# Side-chain replacements in a minibinder against a universal stress protein

The target was a universal stress protein from Variovorax.

Target sequence: MYHRILVPIDGSPTAERGLREAIRLAAEQKGKLRLLHVIDDFPMLMEMSTISSFDASLQKLREYGESVLAAGKAAAAQSEVEVDTILREVTRGRIADVVIEEAKNAACDLVVMGTHGRRGFSRLALGSDADLVVRGSPVPVLLVRQEPGA

Starting binder: MSEEELIERARKLLRRLASHGPKDGEEYHLVLPYEDKSKKDVITARFYRDDDNVTVEIDISRKR

All structures and effects on binding described here were computed, and none was tested by experiment.

Step 1. The starting binder, the first parent, underwent two replacements: leucine 13 to phenylalanine and histidine 29 to asparagine. Versus the parent, this variant was predicted to be a far weaker binder. Leu13 had rested against target Tyr2, while His29 had hydrogen-bonded to target Arg145 and the Leu143 backbone. The variant could not be placed reliably, leaving the cause unclear, and was dropped.

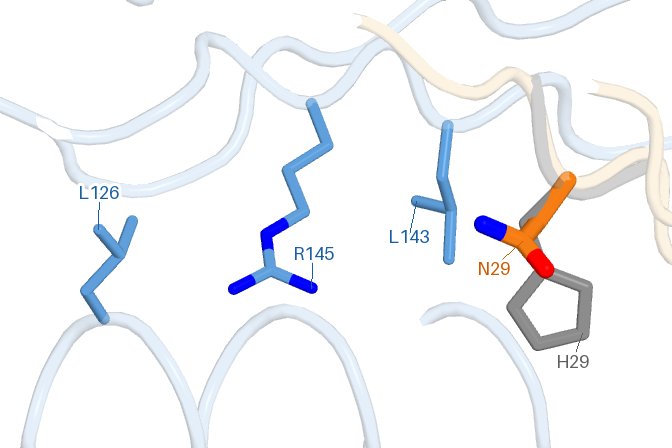
Histidine 29 (gray) to asparagine (orange), with target Leu126, Leu143 and Arg145 in blue. Throughout, dashed lines are the polar contacts of just the one model drawn; the text follows the consensus of the predictions, so the two can differ.

Step 2. After changing alanine 10 to leucine and tyrosine 28 to tryptophan, the binder was expected to hold less tightly. Leu10 found no lasting partner. Trp28 still lay against target Leu142 and Val144 but lost tyrosine's hydrogen bond to target Glu21, suggesting a role for the hydroxyl. Binder Arg9 also lost its salt bridge to target Asp109. The parent stayed.

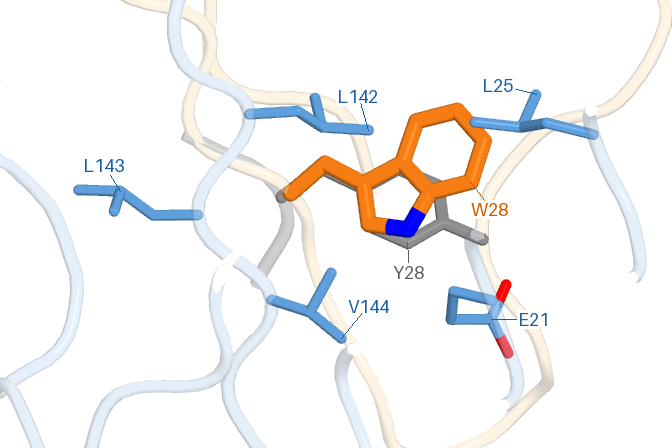
Tyrosine 28 to tryptophan, near target Glu21, Leu142 and Val144.

Step 3. Changing leucine 17 to tyrosine and glutamate 27 to tyrosine greatly reduced predicted affinity. Leu17 had touched target Leu142, and Glu27 had paired backbones with target Arg145. A bulky ring may have crowded the interface, but no dependable complex emerged to show this. Neither replacement was kept.

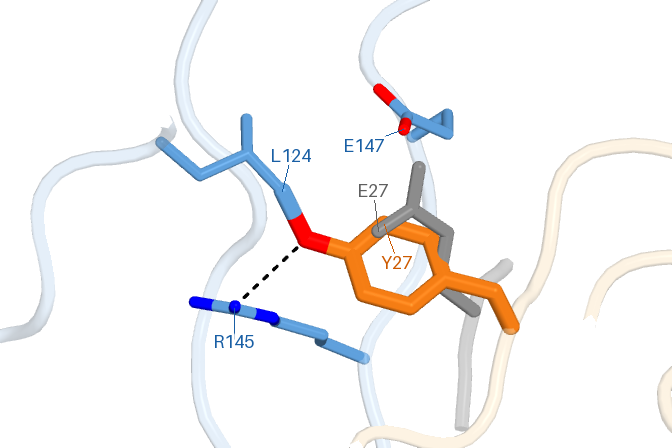
Glutamate 27 to tyrosine, with target Leu124, Arg145 and Glu147.

Step 4. For modelled binding, glutamate 27 to phenylalanine with histidine 29 to asparagine was detrimental. Both kept their backbone hydrogen bonds. Phe27 added packing against target Arg145 and Glu147, while Asn29 touched target Leu143 and still bonded to Arg145. These contacts did not explain the decline, and the pair was discarded.

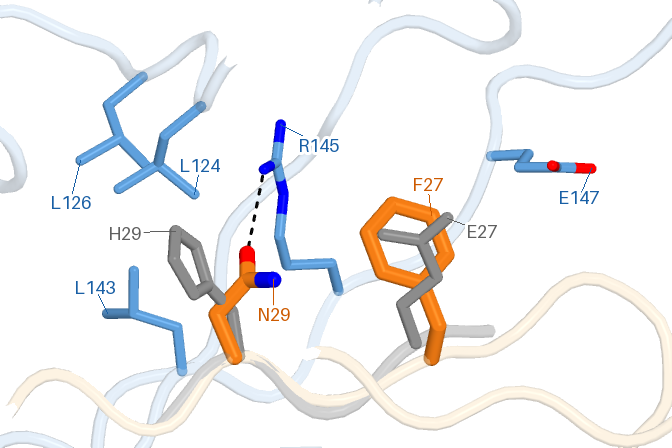
Glutamate 27 to phenylalanine and histidine 29 to asparagine, beside target Leu143, Arg145 and Glu147.

Step 5. This step examined glycine 25 to leucine and arginine 64 to glutamine. Predicted binding was sharply diminished. Gly25, in the binder's first strand, had paired with the backbone of target Glu147, whereas Arg64 had no regular partner. Glycine's flexibility may have helped that pairing, though the variant's placement was uncertain. The parent was retained.

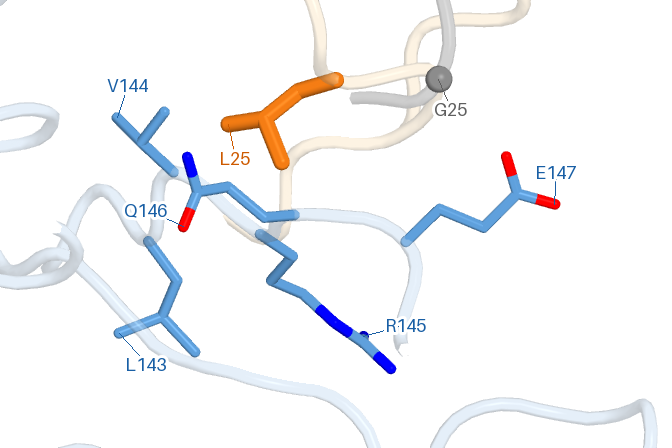
Glycine 25 to leucine, overlaid on the parent's pose beside target Arg145, Gln146 and Glu147.

Step 6. With arginine 16 to tyrosine and histidine 29 to arginine, the variant was predicted to bind about as well as the parent. On the binder's helix, Tyr16 traded a salt bridge with target Glu28 for packing against Leu25 and Glu28 and a bond to the target's Arg24 backbone. Arg29 kept its backbone pairing but lost the bond to target Arg145. Gains and losses perhaps cancelled, and the parent stayed.

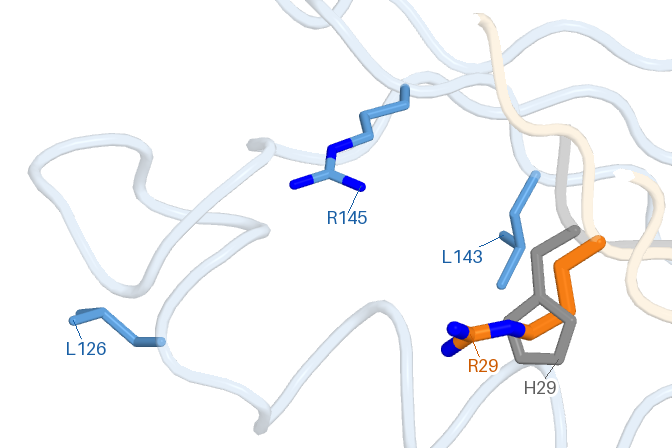
Histidine 29 to arginine, with target Leu126, Leu143 and Arg145.

Step 7. Following arginine 16 to alanine and arginine 64 to histidine, the binder was expected to hold about as tightly as the parent. Ala16 gave up contact with target Met1 and the salt bridge to target Glu28, which suggested that both were dispensable. His64 remained unengaged. Neither replacement was carried forward.

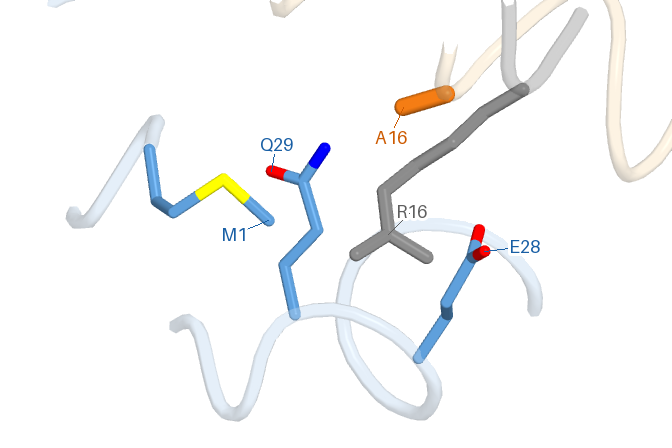
Arginine 16 to alanine, near target Met1, Glu28 and Gln29.

Step 8. Changing tyrosine 28 to valine and proline 33 to valine cut computed affinity severely. Tyr28 had covered target Glu21, Leu142 and Val144, and Pro33, just past the strand, had sat against target Val139 and Pro140. Valine offers neither tyrosine's reach nor proline's rigidity, but without a credible complex, either loss could have been responsible. The pair was dropped.

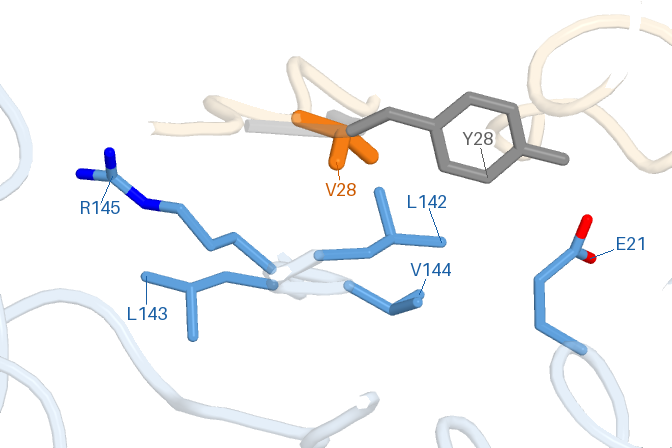
Tyrosine 28 to valine, overlaid on the parent's pose near target Glu21, Leu142 and Val144.

Step 9. For predicted binding, histidine 20 to glutamine with glutamate 27 to leucine was highly detrimental. His20 had leaned on and hydrogen-bonded to target Arg24, and Glu27 had paired with target Arg145. Removing an acid beside that arginine may have hurt, although the variant's binding mode was unresolved. The parent stood.

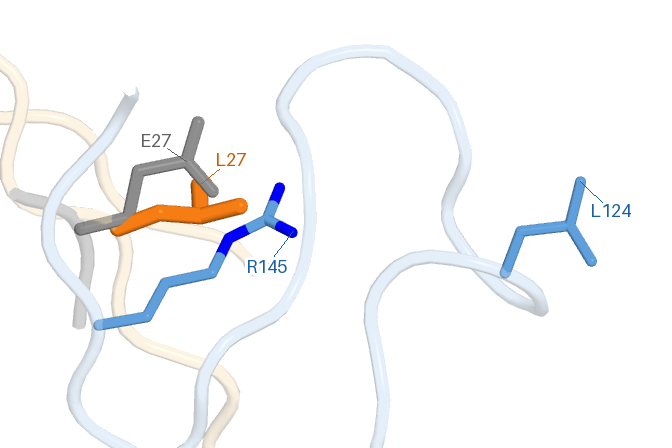
Glutamate 27 to leucine, beside target Leu124 and Arg145.

Step 10. Here histidine 20 to arginine and leucine 30 to valine were examined. Modelled binding was essentially unaffected. Arg20 formed salt bridges with target Glu21 and Glu28 but approached the positive target Arg24, possibly offsetting the gain. The shorter Val30 only grazed target Leu142, where leucine had packed. The parent was kept.

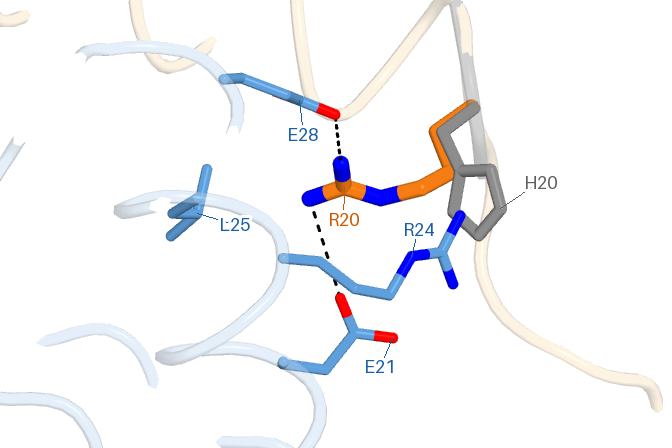
Histidine 20 to arginine, among target Glu21, Arg24, Leu25 and Glu28.

Step 11. The variant with glutamate 27 to threonine and valine 31 to glutamate was predicted to be much weaker than the parent. Both positions had made backbone bonds to the target's strand, and Val31 had nestled against target Val134. A charge at that hydrophobic spot was plausibly costly, though no trustworthy placement confirmed it. Both replacements were discarded.

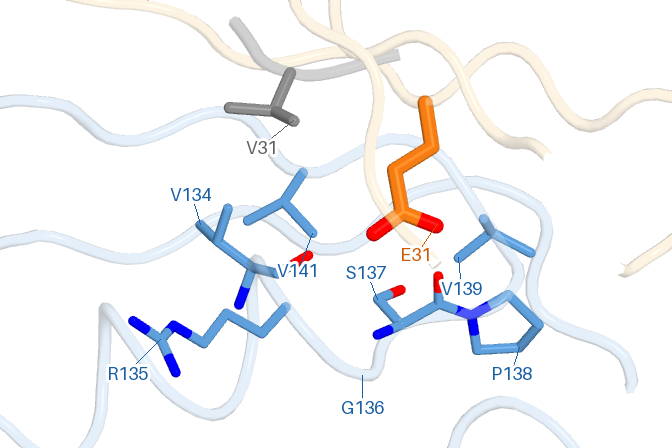
Valine 31 to glutamate, overlaid on the parent's pose near target Val134 and Val141.

Step 12. After arginine 9 to glutamate and tyrosine 28 to asparagine, the binder was expected to hold far less tightly. Arg9 had formed a salt bridge with target Asp109, which glutamate would tend to repel, and asparagine would cover target Leu142 and Val144 poorly. Both explanations were inferences, since the variant's position was uncertain. The parent remained.

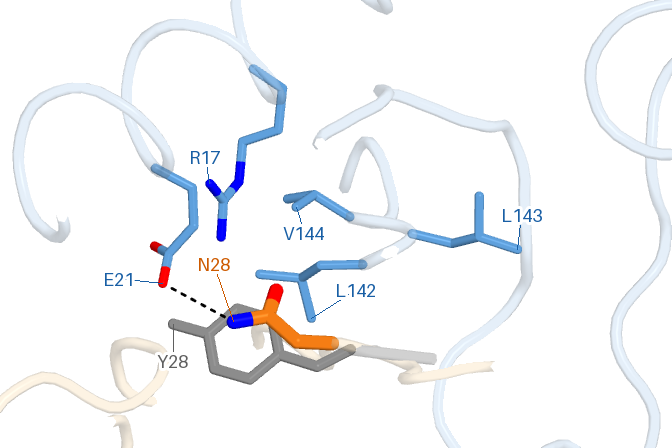
Tyrosine 28 to asparagine, with target Glu21, Leu142 and Val144.

Step 13. Changing leucine 30 to valine and lysine 63 to leucine greatly enhanced predicted affinity. Val30 maintained contact with target Leu142, and Leu63 lay against target Arg135, where lysine had made no lasting contact. The binder shifted: its Leu13 reached target Leu110, its Leu17 and His20 engaged target Glu21, and its Arg9 left target Asp109. Val30 had brought no net gain in step 10, hinting at a role for Leu63, but neither was tested alone. This variant became the parent.

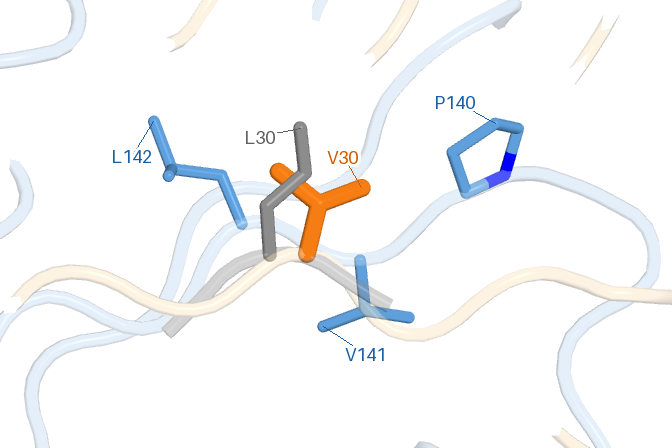
Leucine 30 to valine, beside target Pro140, Val141 and Leu142.

Step 14. For computed binding, aspartate 24 to proline with tyrosine 28 to valine was strongly detrimental. In the new parent, Tyr28 hydrogen-bonded to target Arg17 and touched target Glu21 and Val144, while Asp24 had no regular partner. Valine could not supply that bond, and proline may have strained the loop. The variant lacked a reliable placement and was dropped.

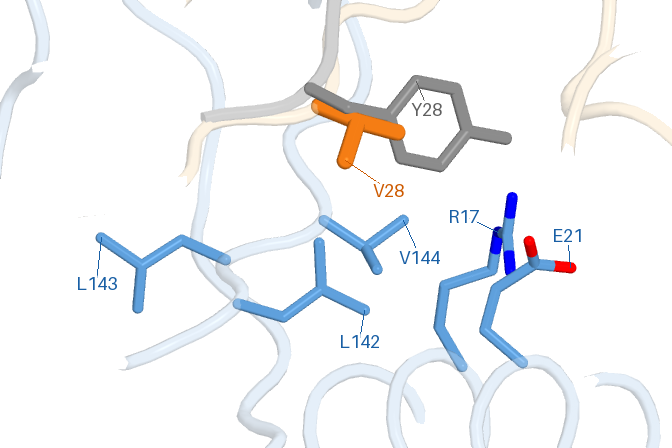
Tyrosine 28 to valine, near target Arg17, Glu21 and Val144.

Step 15. This step combined tyrosine 28 to valine with histidine 29 to alanine. Predicted binding was diminished. Val28 touched target Leu142 and Val144 but lost target Arg17 and Glu21, and binder His20 also lost its bond to Glu21. Ala29 kept its backbone pairing and met target Phe121. A looser hold on the target's helix was a plausible cause. The parent stayed.

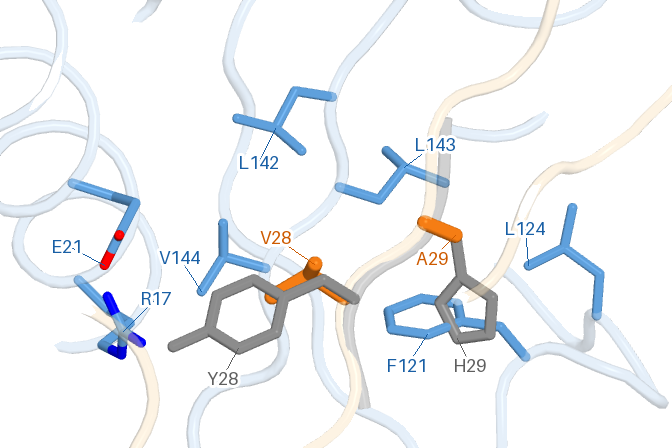
Tyrosine 28 to valine and histidine 29 to alanine, with target Arg17, Phe121, Leu143 and Val144.

Step 16. With leucine 17 to arginine and histidine 20 to arginine, the variant was modelled as a far weaker binder than the parent. Leu17 had rested on target Glu21 and Leu25, and His20 had bonded to target Glu21 and Glu28. Two long cations near target Arg24 may have brought repulsion, though no convincing complex formed. Neither was kept.

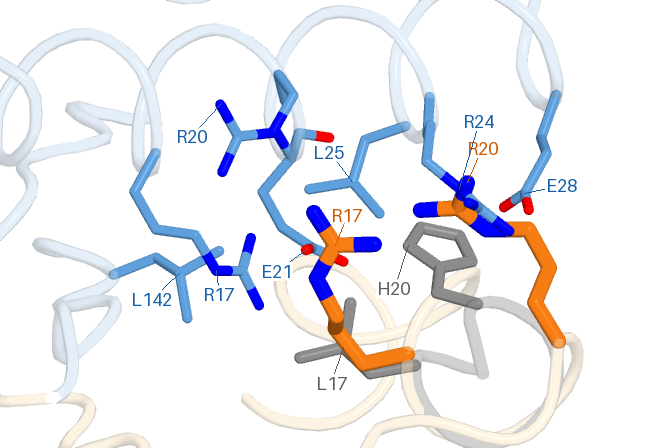
Leucine 17 and histidine 20 to arginine, overlaid on the parent's pose near target Glu21, Arg24 and Leu25.

Step 17. Following lysine 12 to arginine and lysine 23 to proline, the binder was expected to hold much less tightly. Neither lysine had a steady partner; Arg12 merely brushed target Met1, and Pro23 target Arg20 and Glu21. However, binder Leu13 lost target Leu110, and binder Leu17 moved from target Glu21 and Leu25 back to Leu142. This partial reversal of step 13 may have explained the result. The parent stood.

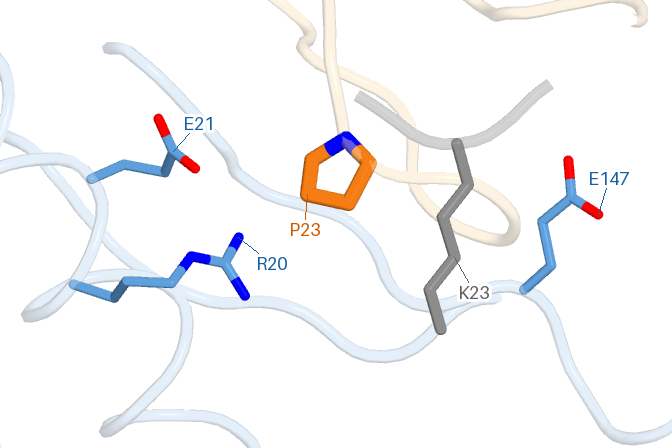
Lysine 23 to proline, with target Arg20, Glu21 and Glu147.

Step 18. For predicted binding, histidine 29 to alanine with lysine 40 to arginine was beneficial. Ala29 lost target Leu124 but kept its packing and backbone bond with target Leu143. Lys40 had bonded to the backbone of target Arg135; Arg40, with more hydrogen-bond donors, also reached those of Val134 and Ser137. Binder Leu63 gained target Val134 as well. This network probably helped, although neither replacement was isolated. Both entered the parent.

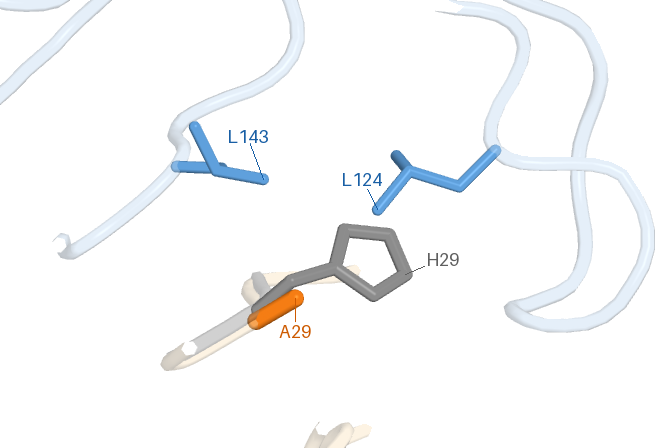
Histidine 29 to alanine, beside target Leu124 and Leu143.

Step 19. Here leucine 14 to phenylalanine and aspartate 59 to tyrosine were examined. Computed binding was greatly diminished. Phe14 lost leucine's faint contact with target Leu142, while Tyr59, on the third strand, newly reached target Ser122. Binder Leu13 and Leu17 lost target Leu110 and Glu21, respectively, suggesting a disturbed helix. The pair was discarded.

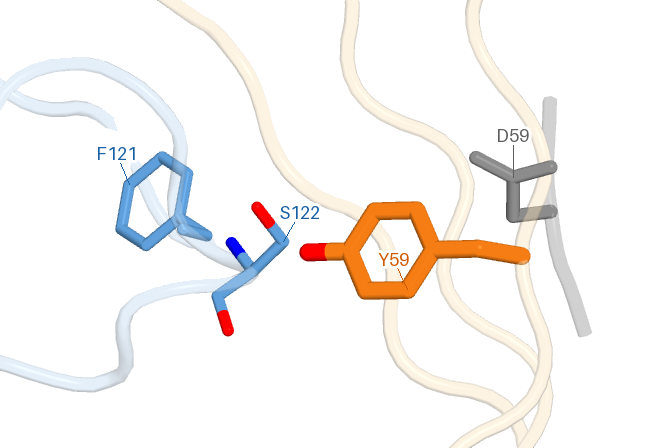
Aspartate 59 to tyrosine, with the parent overlaid on the variant's pose near target Phe121 and Ser122.

The best design came from step 18. It carried Ala29, Val30, Arg40 and Leu63 and was predicted to bind far better than the starting binder.

Final binder: MSEEELIERARKLLRRLASHGPKDGEEYAVVLPYEDKSKRDVITARFYRDDDNVTVEIDISRLR

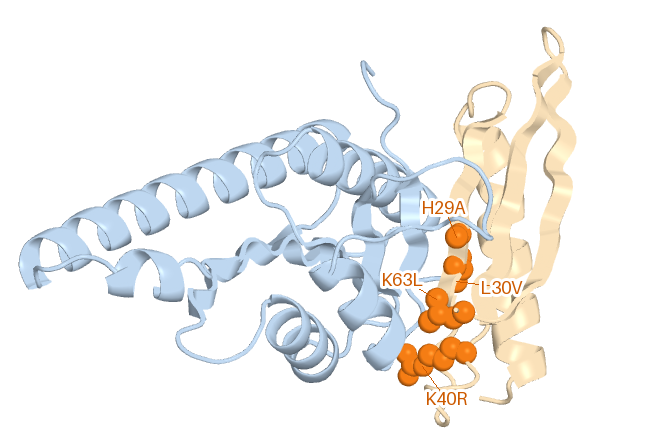
The final complex, with the target pale blue, the binder pale orange and the changed side chains as orange spheres.

Overall, the predictions favored a binder strand paired with the backbone of target Val141 and Leu143. Along it, they favored tyrosine at 28 for both packing and hydrogen bonding, and compact hydrophobic residues at 30 and 31, followed by Pro33; alanine sufficed at 29. On the binder's helix, they favored leucines at 13 and 17 against target Leu25, and histidine at 20 between target Glu21 and Glu28. Around target Val134 and Arg135, they favored arginine at 40 to bond with the backbone and leucine at 63 for packing.

The predictions disfavored variants that replaced binder Tyr28, Gly25 or Glu27 (which ended in a salt bridge with target Arg145), put acids at 9 or 31, put aromatic rings at 13, 14 or 17, or introduced proline at 23 or 24. Because every step changed two residues, each single-position preference remained an inference.